The target is a phosphate transport regulator from Gammaproteobacteria.

Target sequence: MVVNFGIPEEMQEEFLHYVKRSLDAIHQAHRVIEEMDKLLETGFKGRELKLVNDMIQELDSIEDDTDQMQIKLRKMLYTIESRYNPIDVMFLYKIIEWVGVLADQAQRVGSRIELMLARS

Starting antibody Fv, with each chain numbered sequentially: VH: EVQLQQSGPELVKPGASVKISCKASGYDFRMDRLHWVKQSHGKSLEWVGYTWAVLDQTGYNQKFKSKATLTLDNSSRTAYMELRSLTSEDSAVYYCVRLGEPVIEPEPDYWGQGTTLTVSS VL: DIKMTQSPSSMYASLGERVTITCKASQGVAGLLSWFQQKPGKSPKTLIYRVSKLADGVPSRFSGSGSGQDYSLTISSLEYEDMGIYYCLQFGKTPVTFGAGTKLELK

Backbone model:
């Protein structure tokens, strides 16, 4: 474990943006859930359904961005990995994967809500 | 205080190339896509493409793929659009615009002041 | 490509009148829709973003609404400085596309 060892300088800015966009996905999924609560209270009006669907489609776009950022980060790490401790490199690949799982789970929340709305 | 400062007007001859700049400040230049838009004589607008600094990525409208080259310089926070093989049809006002990206707190779209390109012999 | 059909293409209205401009998208735009105003010889000025959010410094008489494919911009009480051309744009899907514009003129 690297104490004060950060993300390699070559990829720090890209990693920070990847985390920020992944947090955007989580935030958007939270907003979809909050809007779903309002739908349950108002009886699923047509306009409200379209608004939730718009938010879910935006969530899909955010997750697409995080997928592209993850691919970029993996390529950057691959090109520099020989200059770093192999165990640290393995850990970095895991961190990149774990952040991506968060964005993927956010999208799955949106997809599940979309299916629920189609059944009602 | 988002600002998009574009380079000044250009008067060029047919067949030449021109490079228009857009210097950005007041927001995270790397996080947001920066778009280019053509407006012919105060008429309909056409999207040219975008740059996205975080991924070193460009995207083009197919109509402009052979006409325009979009680049960026992250250190100076400046985007560039090069237009080549100029004809009178390229005479227009060109804008850079930062369209609000998905974020926790969305921000408005911000437009550059425009760069007038006049192609005449 | 998402086609943005804006109507009307032009209109005359009196001071104090309520004005509504519509924009219909050929597909869903994920709520990534903006309205901007352009006066002759000037750069675009954003009025509304994300369908209904008012840009800084824009008077509260402007409002936006809509979802899915159907969107509108409303001026609750027209003022003299509101003359100009109004456009919608979507960036939910590339290419970014624009309405053809609505020229608003004083009656």
């Amino acid at each position: 474990m690297v104490v004060n060892f950060g993300i390699p300088e070559e990829m720090q800015e890209e990693f920070l943006h990847y985390v920020k966009r992944s947090l955007d996905a989580i935030h958007q999924a939270h907003r979809v859930i909050e809007e779903m609560d309002k739908l349950l209270e108002t009886g699923f009006k047509g306009r409200e359904l379209k608004l939730v669907n718009d938010m879910i489609q935006e969530l899909d776009s955010i997750e697409d961005d995080t997928d592209q950022m993850q691919i970029k980060l993996r390529k950057m790490l691959y090109t520099i990995e020989s200059r770093y401790n192999p165990i640290d490199v393995m850990f970095l690949y895991k961190i990149i994967e774990w952040v991506g799982v968060l964005a993927d789970q956010a999208q799955r929340v949106g997809s599940r809500i979309e299916l629920m709305l189609a059944r009602s | 205080e988002v600002q998009l400062q574009q380079s000044g007007p250009e008067l060029v001859k047919p067949g030449a190339s021109v490079k228009i700049s857009c210097k950005a400040s007041g927001y995270d230049f790397r996080m947001d896509r920066l778009h280019w838009v053509k407006q012919s004589h105060g008429k309909s607008l056409e999207w040219v493409g975008y740059t996205w600094a975080v991924l070193d990525q460009t995207g083009y409208n197919q109509k402009f793929k052979s006409k325009a080259t979009l680049t960026l310089d992250n250190s100076s926070r400046t985007a560039y659009m090069e237009l080549r093989s100029l004809t009178s049809e390229d005479s227009a006002v060109y804008y850079c615009v930062r369209l609000g990206e998905p974020v926790i707190e969305p921000e408005p779209d911000y437009w550059g002041q425009g760069t007038t390109l006049t192609v005449s012999s | 490509d998402i086609k943005m059909t804006q109507s009307p293409s032009s209109m005359y209205a009196s001071l104090g009148e309520r004005v509504t401009i519509t924009c219909k998208a050929s597909q869903g735009v994920a709520g990534l829709l903006s309205w901007f105003q352009q006066k002759p010889g000037k750069s675009p000025k954003t009025l509304i973003y994300r369908v209904s959010k008012l840009a800084d410094g824009v008077p509260s008489r402007f409002s936006g609404s809509g979802s899915g494919q159907d969107y509108s911009l409303t001026i609750s009480s027209l003022e003299y400085e509101d003359m100009g051309i109004y456009y919608c744009l979507q960036f939910g899907k590339t290419p970014v596309t624009f309405g053809a514009g609505t020229k608003l003129e004083l009656k």

All structures and effects on binding here are computed predictions, not measured results.

In which direction do heavy E101G and I104Q, with light G28N and A30I, push predicted binding?

Prediction: Sharply downward. The antibody settles into a different pose. Heavy CDR-H3 loses the salt bridge from E101 to target R21, along with I104's backbone hydrogen bond to target D24 and packing against H27. Light position 30 leaves target Q57, and of the new residues only heavy G101 even grazes the target, at K50. No single substitution can be blamed, and the starting design stays.

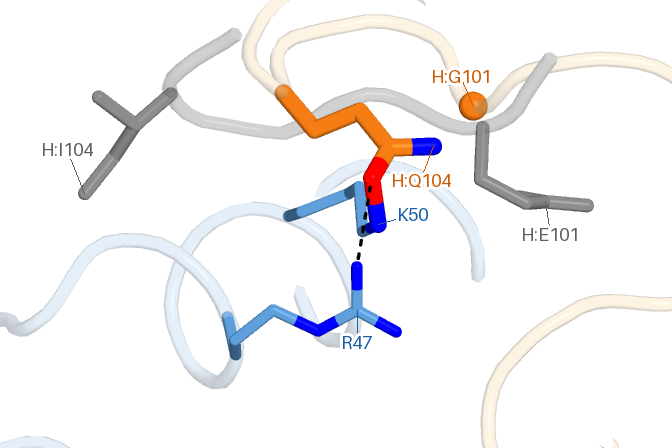
Heavy I104Q and E101G near target R47 and K50, with the old binder laid onto the new pose, old side chains gray, new ones orange and target residues blue. These views use one predicted model apiece and draw its polar contacts as dashes; only those that persist from model to model count as bonds in the text.

Do heavy V54A, P102G and V103I, with light F91Y, make the binder stick better in the model?

Prediction: No, binding is far worse. The mutant has no reliable pose and is dropped. Heavy V54 had rested against target H17 and heavy P102 against target E58 and I62, while heavy V103 only brushed target D24 and light F91 made no lasting contact. These contacts do not reveal which change does the harm.

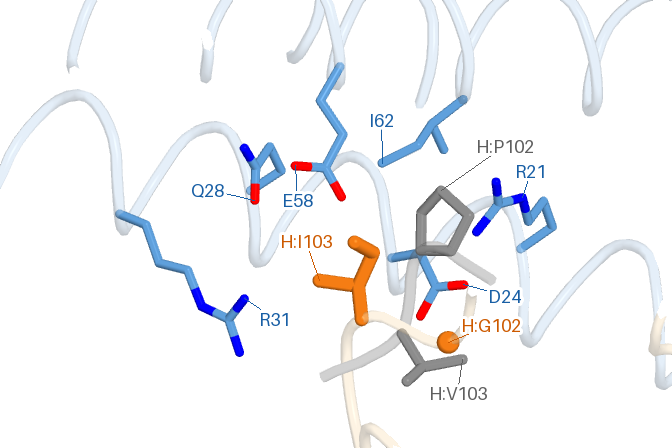
Heavy V103I and P102G with target R21, D24, Q28, R31, E58 and I62.

Which way does predicted affinity move with heavy D28K and light G28S?

Prediction: Steeply downward. The model cannot place this mutant with confidence. Heavy D28, in CDR-H1, had hydrogen-bonded and packed against target H17 and formed a salt bridge with K20. Lysine reverses that charge, making it a likelier culprit than the change at light G28, which merely skimmed target Q57. Neither is kept.

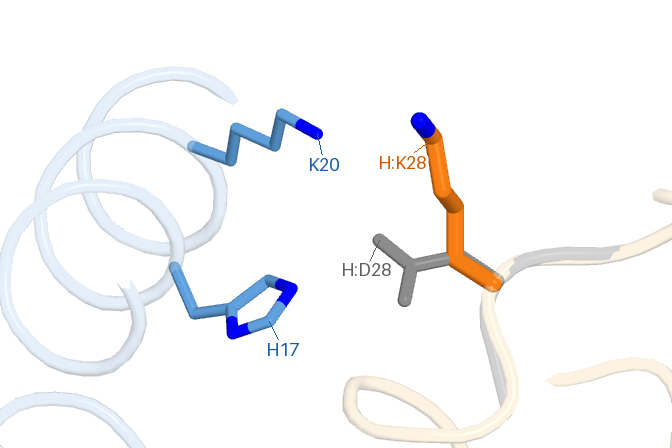
Heavy D28K laid onto the earlier pose, beside target H17 and K20.

Is the predicted effect of light G31D on affinity positive, negative, or null?

Prediction: Strongly negative. No dependable pose remains. Light G31, in CDR-L1, lay just within reach of target D54, so aspartate probably sets one negative charge against another. Glycine stays.

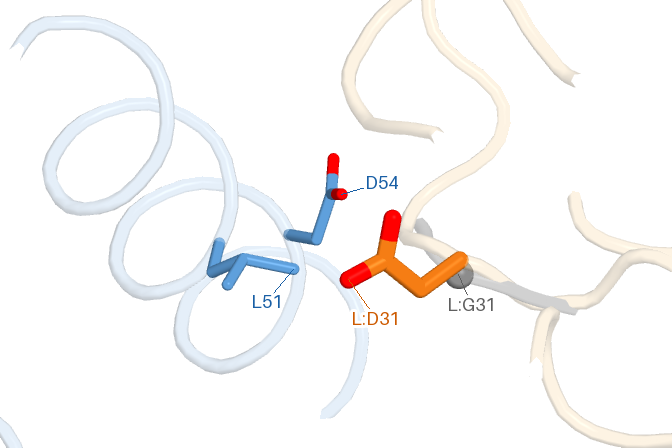
Light G31D laid onto the earlier pose, beside target L51 and D54.

In which direction does heavy R33Y push predicted binding?

Prediction: Far downward. Heavy R33, in CDR-H1, formed a salt bridge with target D65 while sitting near the like charge of target R21. Tyrosine removes both the attraction and the repulsion, and the model finds no convincing pose. The salt bridge seems to outweigh the awkward neighbor, and arginine is retained.

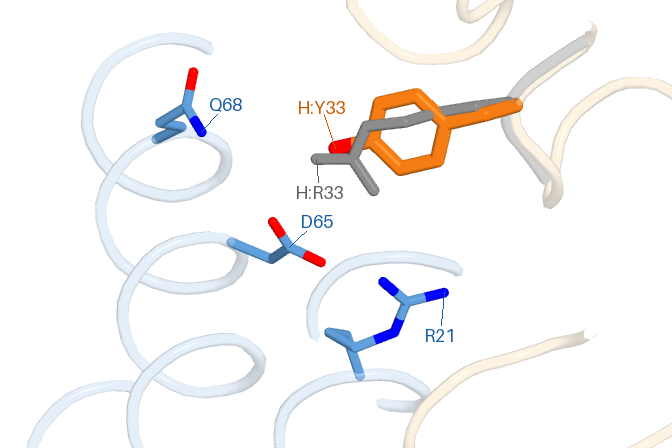
Heavy R33Y laid onto the earlier pose, among target R21, D65 and Q68.

Does heavy D28E give the binder a better predicted grip on the target?

Prediction: No, a much weaker one. Glutamate keeps the negative charge and adds only a methylene group, yet the pose becomes unreliable. Aspartate's shorter reach may be what positions it against target H17 and K20, so the starting design remains the best design so far.

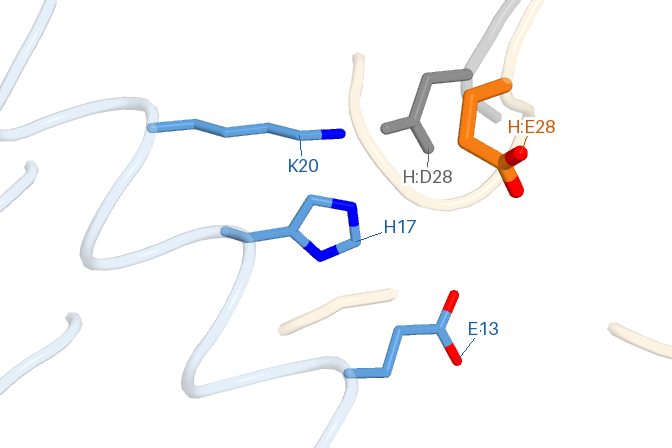
Heavy D28E laid onto the earlier pose, near target E13, H17 and K20.

Which way does predicted affinity move with light V51T?

Prediction: Upward. This mutant becomes the best design so far, although neither valine nor threonine at this CDR-L2 position holds a contact with the target. Elsewhere, heavy V103 gains a backbone hydrogen bond to target D24, and light L32 packs against target E58. Heavy E101 trades its salt bridge with target R21 for a backbone hydrogen bond, heavy R33 moves away from that same arginine, and heavy R30 stops packing against target E13. The benefit is presumably indirect, perhaps through how the loops settle.

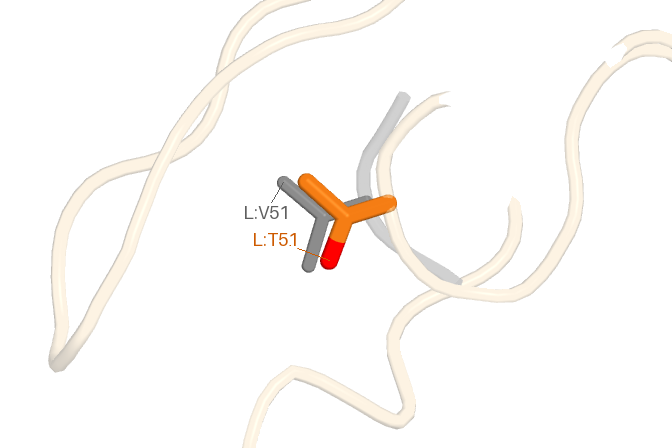
Light V51T, with no target residue close enough to be drawn.

Is the predicted effect of heavy D28G positive, negative, or null?

Prediction: Heavily negative. Glycine removes the side chain that met target H17 and K20, and no trustworthy pose emerges. Together with the lysine and glutamate mutants, this suggests that both the charge and the shape of aspartate matter. Heavy D28 stays.

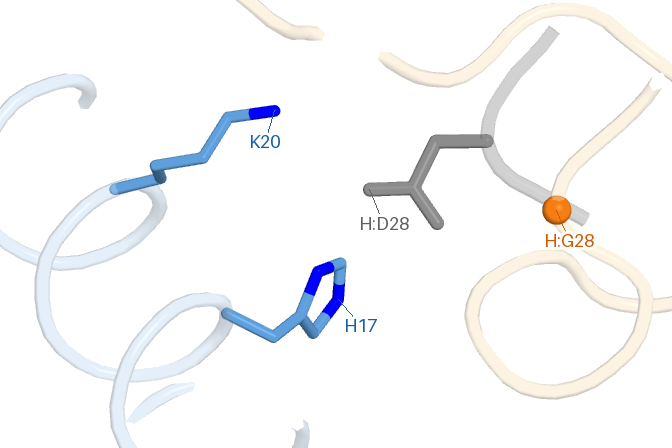
Heavy D28G beside target H17 and K20.

In which direction do heavy E101K and P102G push predicted binding?

Prediction: Upward. Both CDR-H3 substitutions are carried forward. Heavy E101 had placed a negative charge near target D65, and lysine removes that mismatch while preserving the backbone hydrogen bond to target R21. Heavy position 102 only brushes target R21 and D24 as either proline or glycine, and light L32 loses its packing against target E58. Charge relief is a plausible reason for the gain, but this mutant cannot separate it from added loop flexibility.

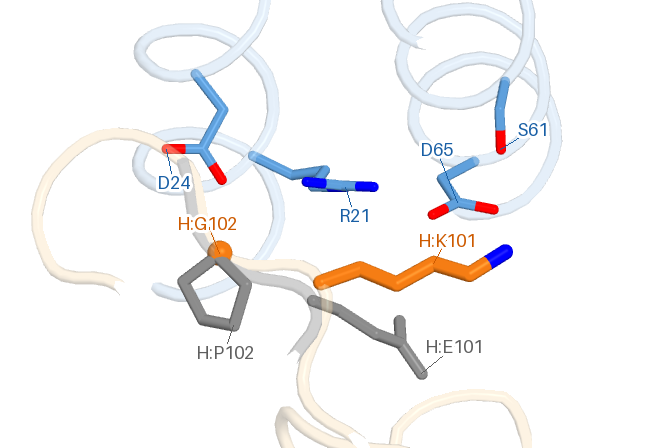
Heavy E101K and P102G with target R21, D24, S61 and D65.

Do heavy W52G and light A30L make the modelled binder stick better?

Prediction: No, binding is much worse. Heavy W52, in CDR-H2, had laid its broad ring against target D65 and M69, which glycine cannot replace. Heavy R33 also loses its salt bridge with target D65, and heavy M31 its packing against target R21 and M69. Light position 30 shifts from target Q57 and E58 to D54. The missing ring is the likelier cause, though it is not tested alone, and both substitutions are discarded.

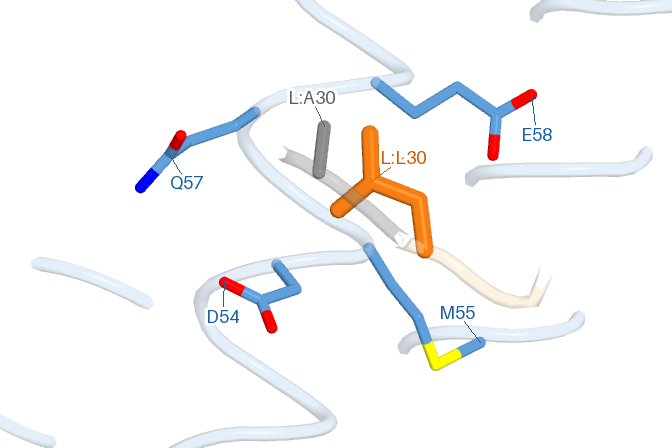
Light A30L with target D54, M55, Q57 and E58.

Which way does predicted affinity move with heavy G102E and E105K?

Prediction: A long way downward. The antibody adopts another pose, in which heavy E102 lies near the like charge of target D88. Glycine had fitted close to target R21 and D24, where glutamate may be too bulky or be repelled by the aspartate. Heavy position 105 has no stable contact before or after. The pair is not kept.

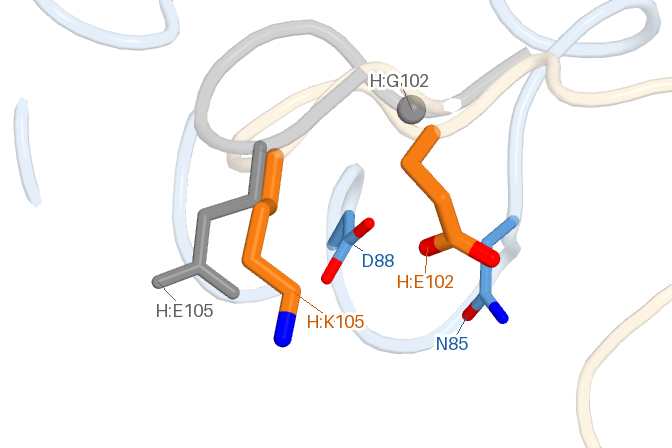
Heavy G102E and E105K near target N85 and D88, with the old binder laid onto the new pose.

Is the predicted effect of heavy R30K, L55P and D56T, with light G31R, positive, negative, or null?

Prediction: Strongly negative. Heavy K30 preserves the salt bridges to target E13 and E14, and heavy T56 gains a hydrogen bond to target K72. However, proline at heavy 55 touches only target Q68, where leucine also covered M69 and K72, and heavy V54 loses its backbone hydrogen bond to target K72. The new light-chain arginine packs against target L51 and D54 but approaches the target's own R31. Lost packing and repulsion could both contribute, and nothing is carried forward.

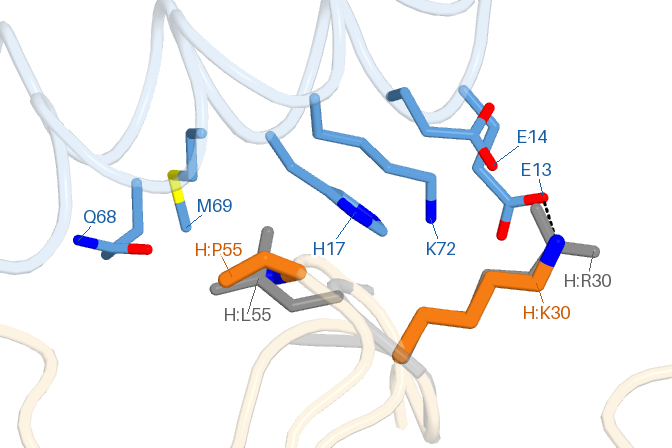
Heavy R30K and L55P with target E13, E14, H17, Q68, M69 and K72.

In which direction do heavy V54A, L55I and P106Q, with light G31L, push predicted binding?

Prediction: Upward. The whole set enters the best design so far. Heavy I55 keeps leucine's coverage of target Q68, M69 and K72, and light L31 adds packing against target L51 and D54. Heavy A54 gives up valine's packing against target H17 and backbone hydrogen bond to K72, while heavy Q106 makes no lasting contact. Among the shifts elsewhere, heavy D32 gains a salt bridge with target R21, heavy W52 reaches target Q68, and heavy K101 loses its backbone hydrogen bond to target R21. The credit cannot be assigned to any one substitution.

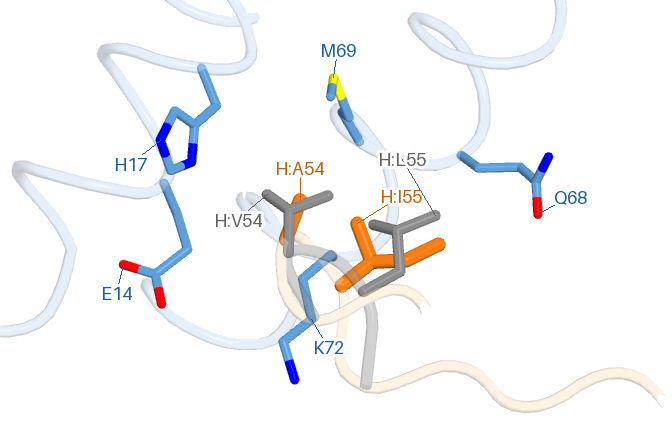
Heavy L55I and V54A with target E14, H17, Q68, M69 and K72.

Do heavy D28Q, R30N, W52G and I55E improve the predicted hold on the target?

Prediction: No, they weaken it greatly. The mutant has no credible pose and is set aside. It neutralizes the CDR-H1 charges beside target E13, E14 and H17, removes the ring against target D65, Q68 and M69, and puts an acid where isoleucine packed against target Q68, M69 and K72. Any of these could be costly.

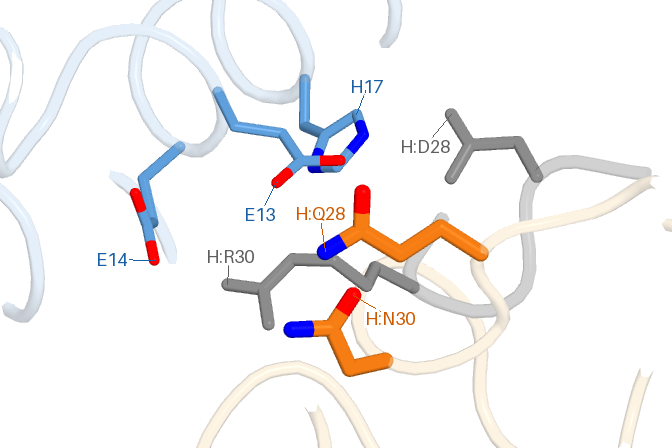
Heavy R30N and D28Q laid onto the earlier pose, near target E13, E14 and H17.

Which way does predicted affinity move with heavy D32M?

Prediction: Sharply downward. Methionine cannot form the salt bridge from CDR-H1 to target R21 and finds no steady partner. Heavy K101 also loses a salt bridge with target D65, and heavy W52 slips off target Q68. New contacts, including a salt bridge from heavy D56 to target K72, do not compensate. Aspartate may help organize the surrounding loops, and it stays.

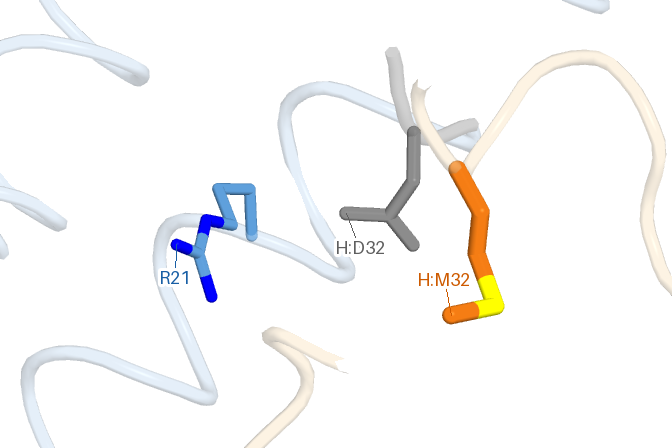
Heavy D32M beside target R21.

Is the predicted effect of heavy K101E and light L31G positive, negative, or null?

Prediction: Negative. Heavy K101 had a hydrogen bond to target S61 and a salt bridge with D65. Glutamate loses both and brings back the repulsion with D65, although it regains the backbone hydrogen bond to target R21. Light G31 gives up leucine's packing against target L51 and D54, and heavy D32 loses its salt bridge with target R21. The best design so far is unchanged.

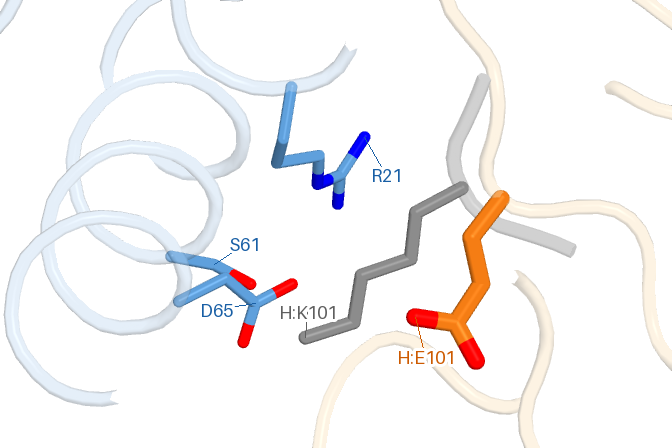
Heavy K101E with target R21, S61 and D65.

In which direction does light L31G alone push predicted binding?

Prediction: Nowhere; it stays about level. Leucine's packing against target L51 and D54 disappears, while light S67 picks up target L51 and heavy I104 packs against target D24. This points to heavy K101E as the cause of the previous decline. Heavy D32 again loses its salt bridge with target R21, so that bridge alone probably does not explain the cost of D32M. With no clear gain, leucine stays.

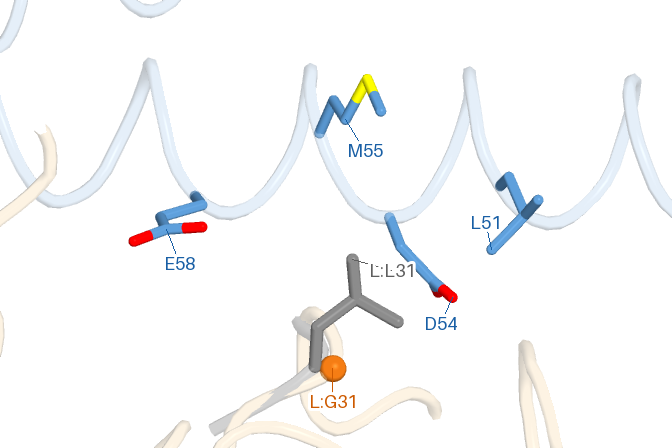
Light L31G with target L51, D54, M55 and E58.

The best design overall carries heavy V54A, L55I, E101K, P102G and P106Q with light V51T and G31L. It has a confidently modelled interface and is predicted to bind far better than the starting design.

Final sequence: VH: EVQLQQSGPELVKPGASVKISCKASGYDFRMDRLHWVKQSHGKSLEWVGYTWAAIDQTGYNQKFKSKATLTLDNSSRTAYMELRSLTSEDSAVYYCVRLGKGVIEQEPDYWGQGTTLTVSS VL: DIKMTQSPSSMYASLGERVTITCKASQGVALLLSWFQQKPGKSPKTLIYRTSKLADGVPSRFSGSGSGQDYSLTISSLEYEDMGIYYCLQFGKTPVTFGAGTKLELK

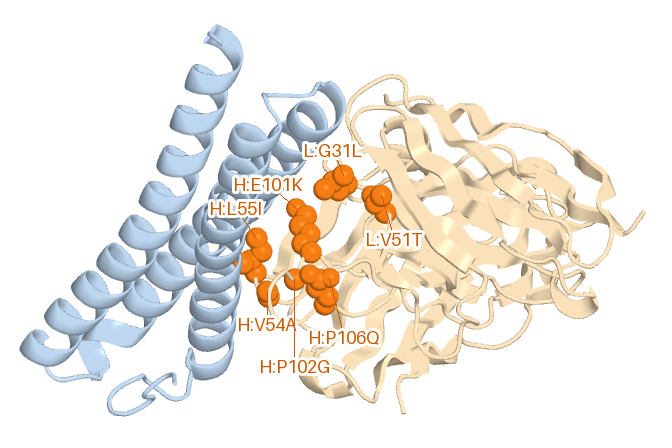
The whole final complex, with the target pale blue, the binder pale orange and side chains that differ from the start as orange spheres.

The predictions favor a binder that matches the charges along this target's helices. Target D65 wants positive partners, supplied by heavy R33 and K101. Aspartate is preferred at heavy 28, against target H17, and at heavy 32, near target R21. Heavy R30 pairs with target E13 and E14, and light R50 with target E58, though neither is tested alone.

The favored designs also keep hydrophobic cover: heavy W52 and leucine or isoleucine at heavy 55 over target Q68 and M69, heavy M31 against target H17, K20 and R21, and heavy V103 and I104 around target D24 and H27. Light 31 accepts glycine or leucine, and threonine is favored at light 51 despite making no steady contact.

The predictions argue against acids at heavy 101 or light 31, which face target aspartates, against tyrosine at heavy 33 or methionine at heavy 32, and against even a conservative substitution of heavy D28. Glycine at heavy 52 and proline at heavy 55 also look risky, though both appear only alongside other substitutions.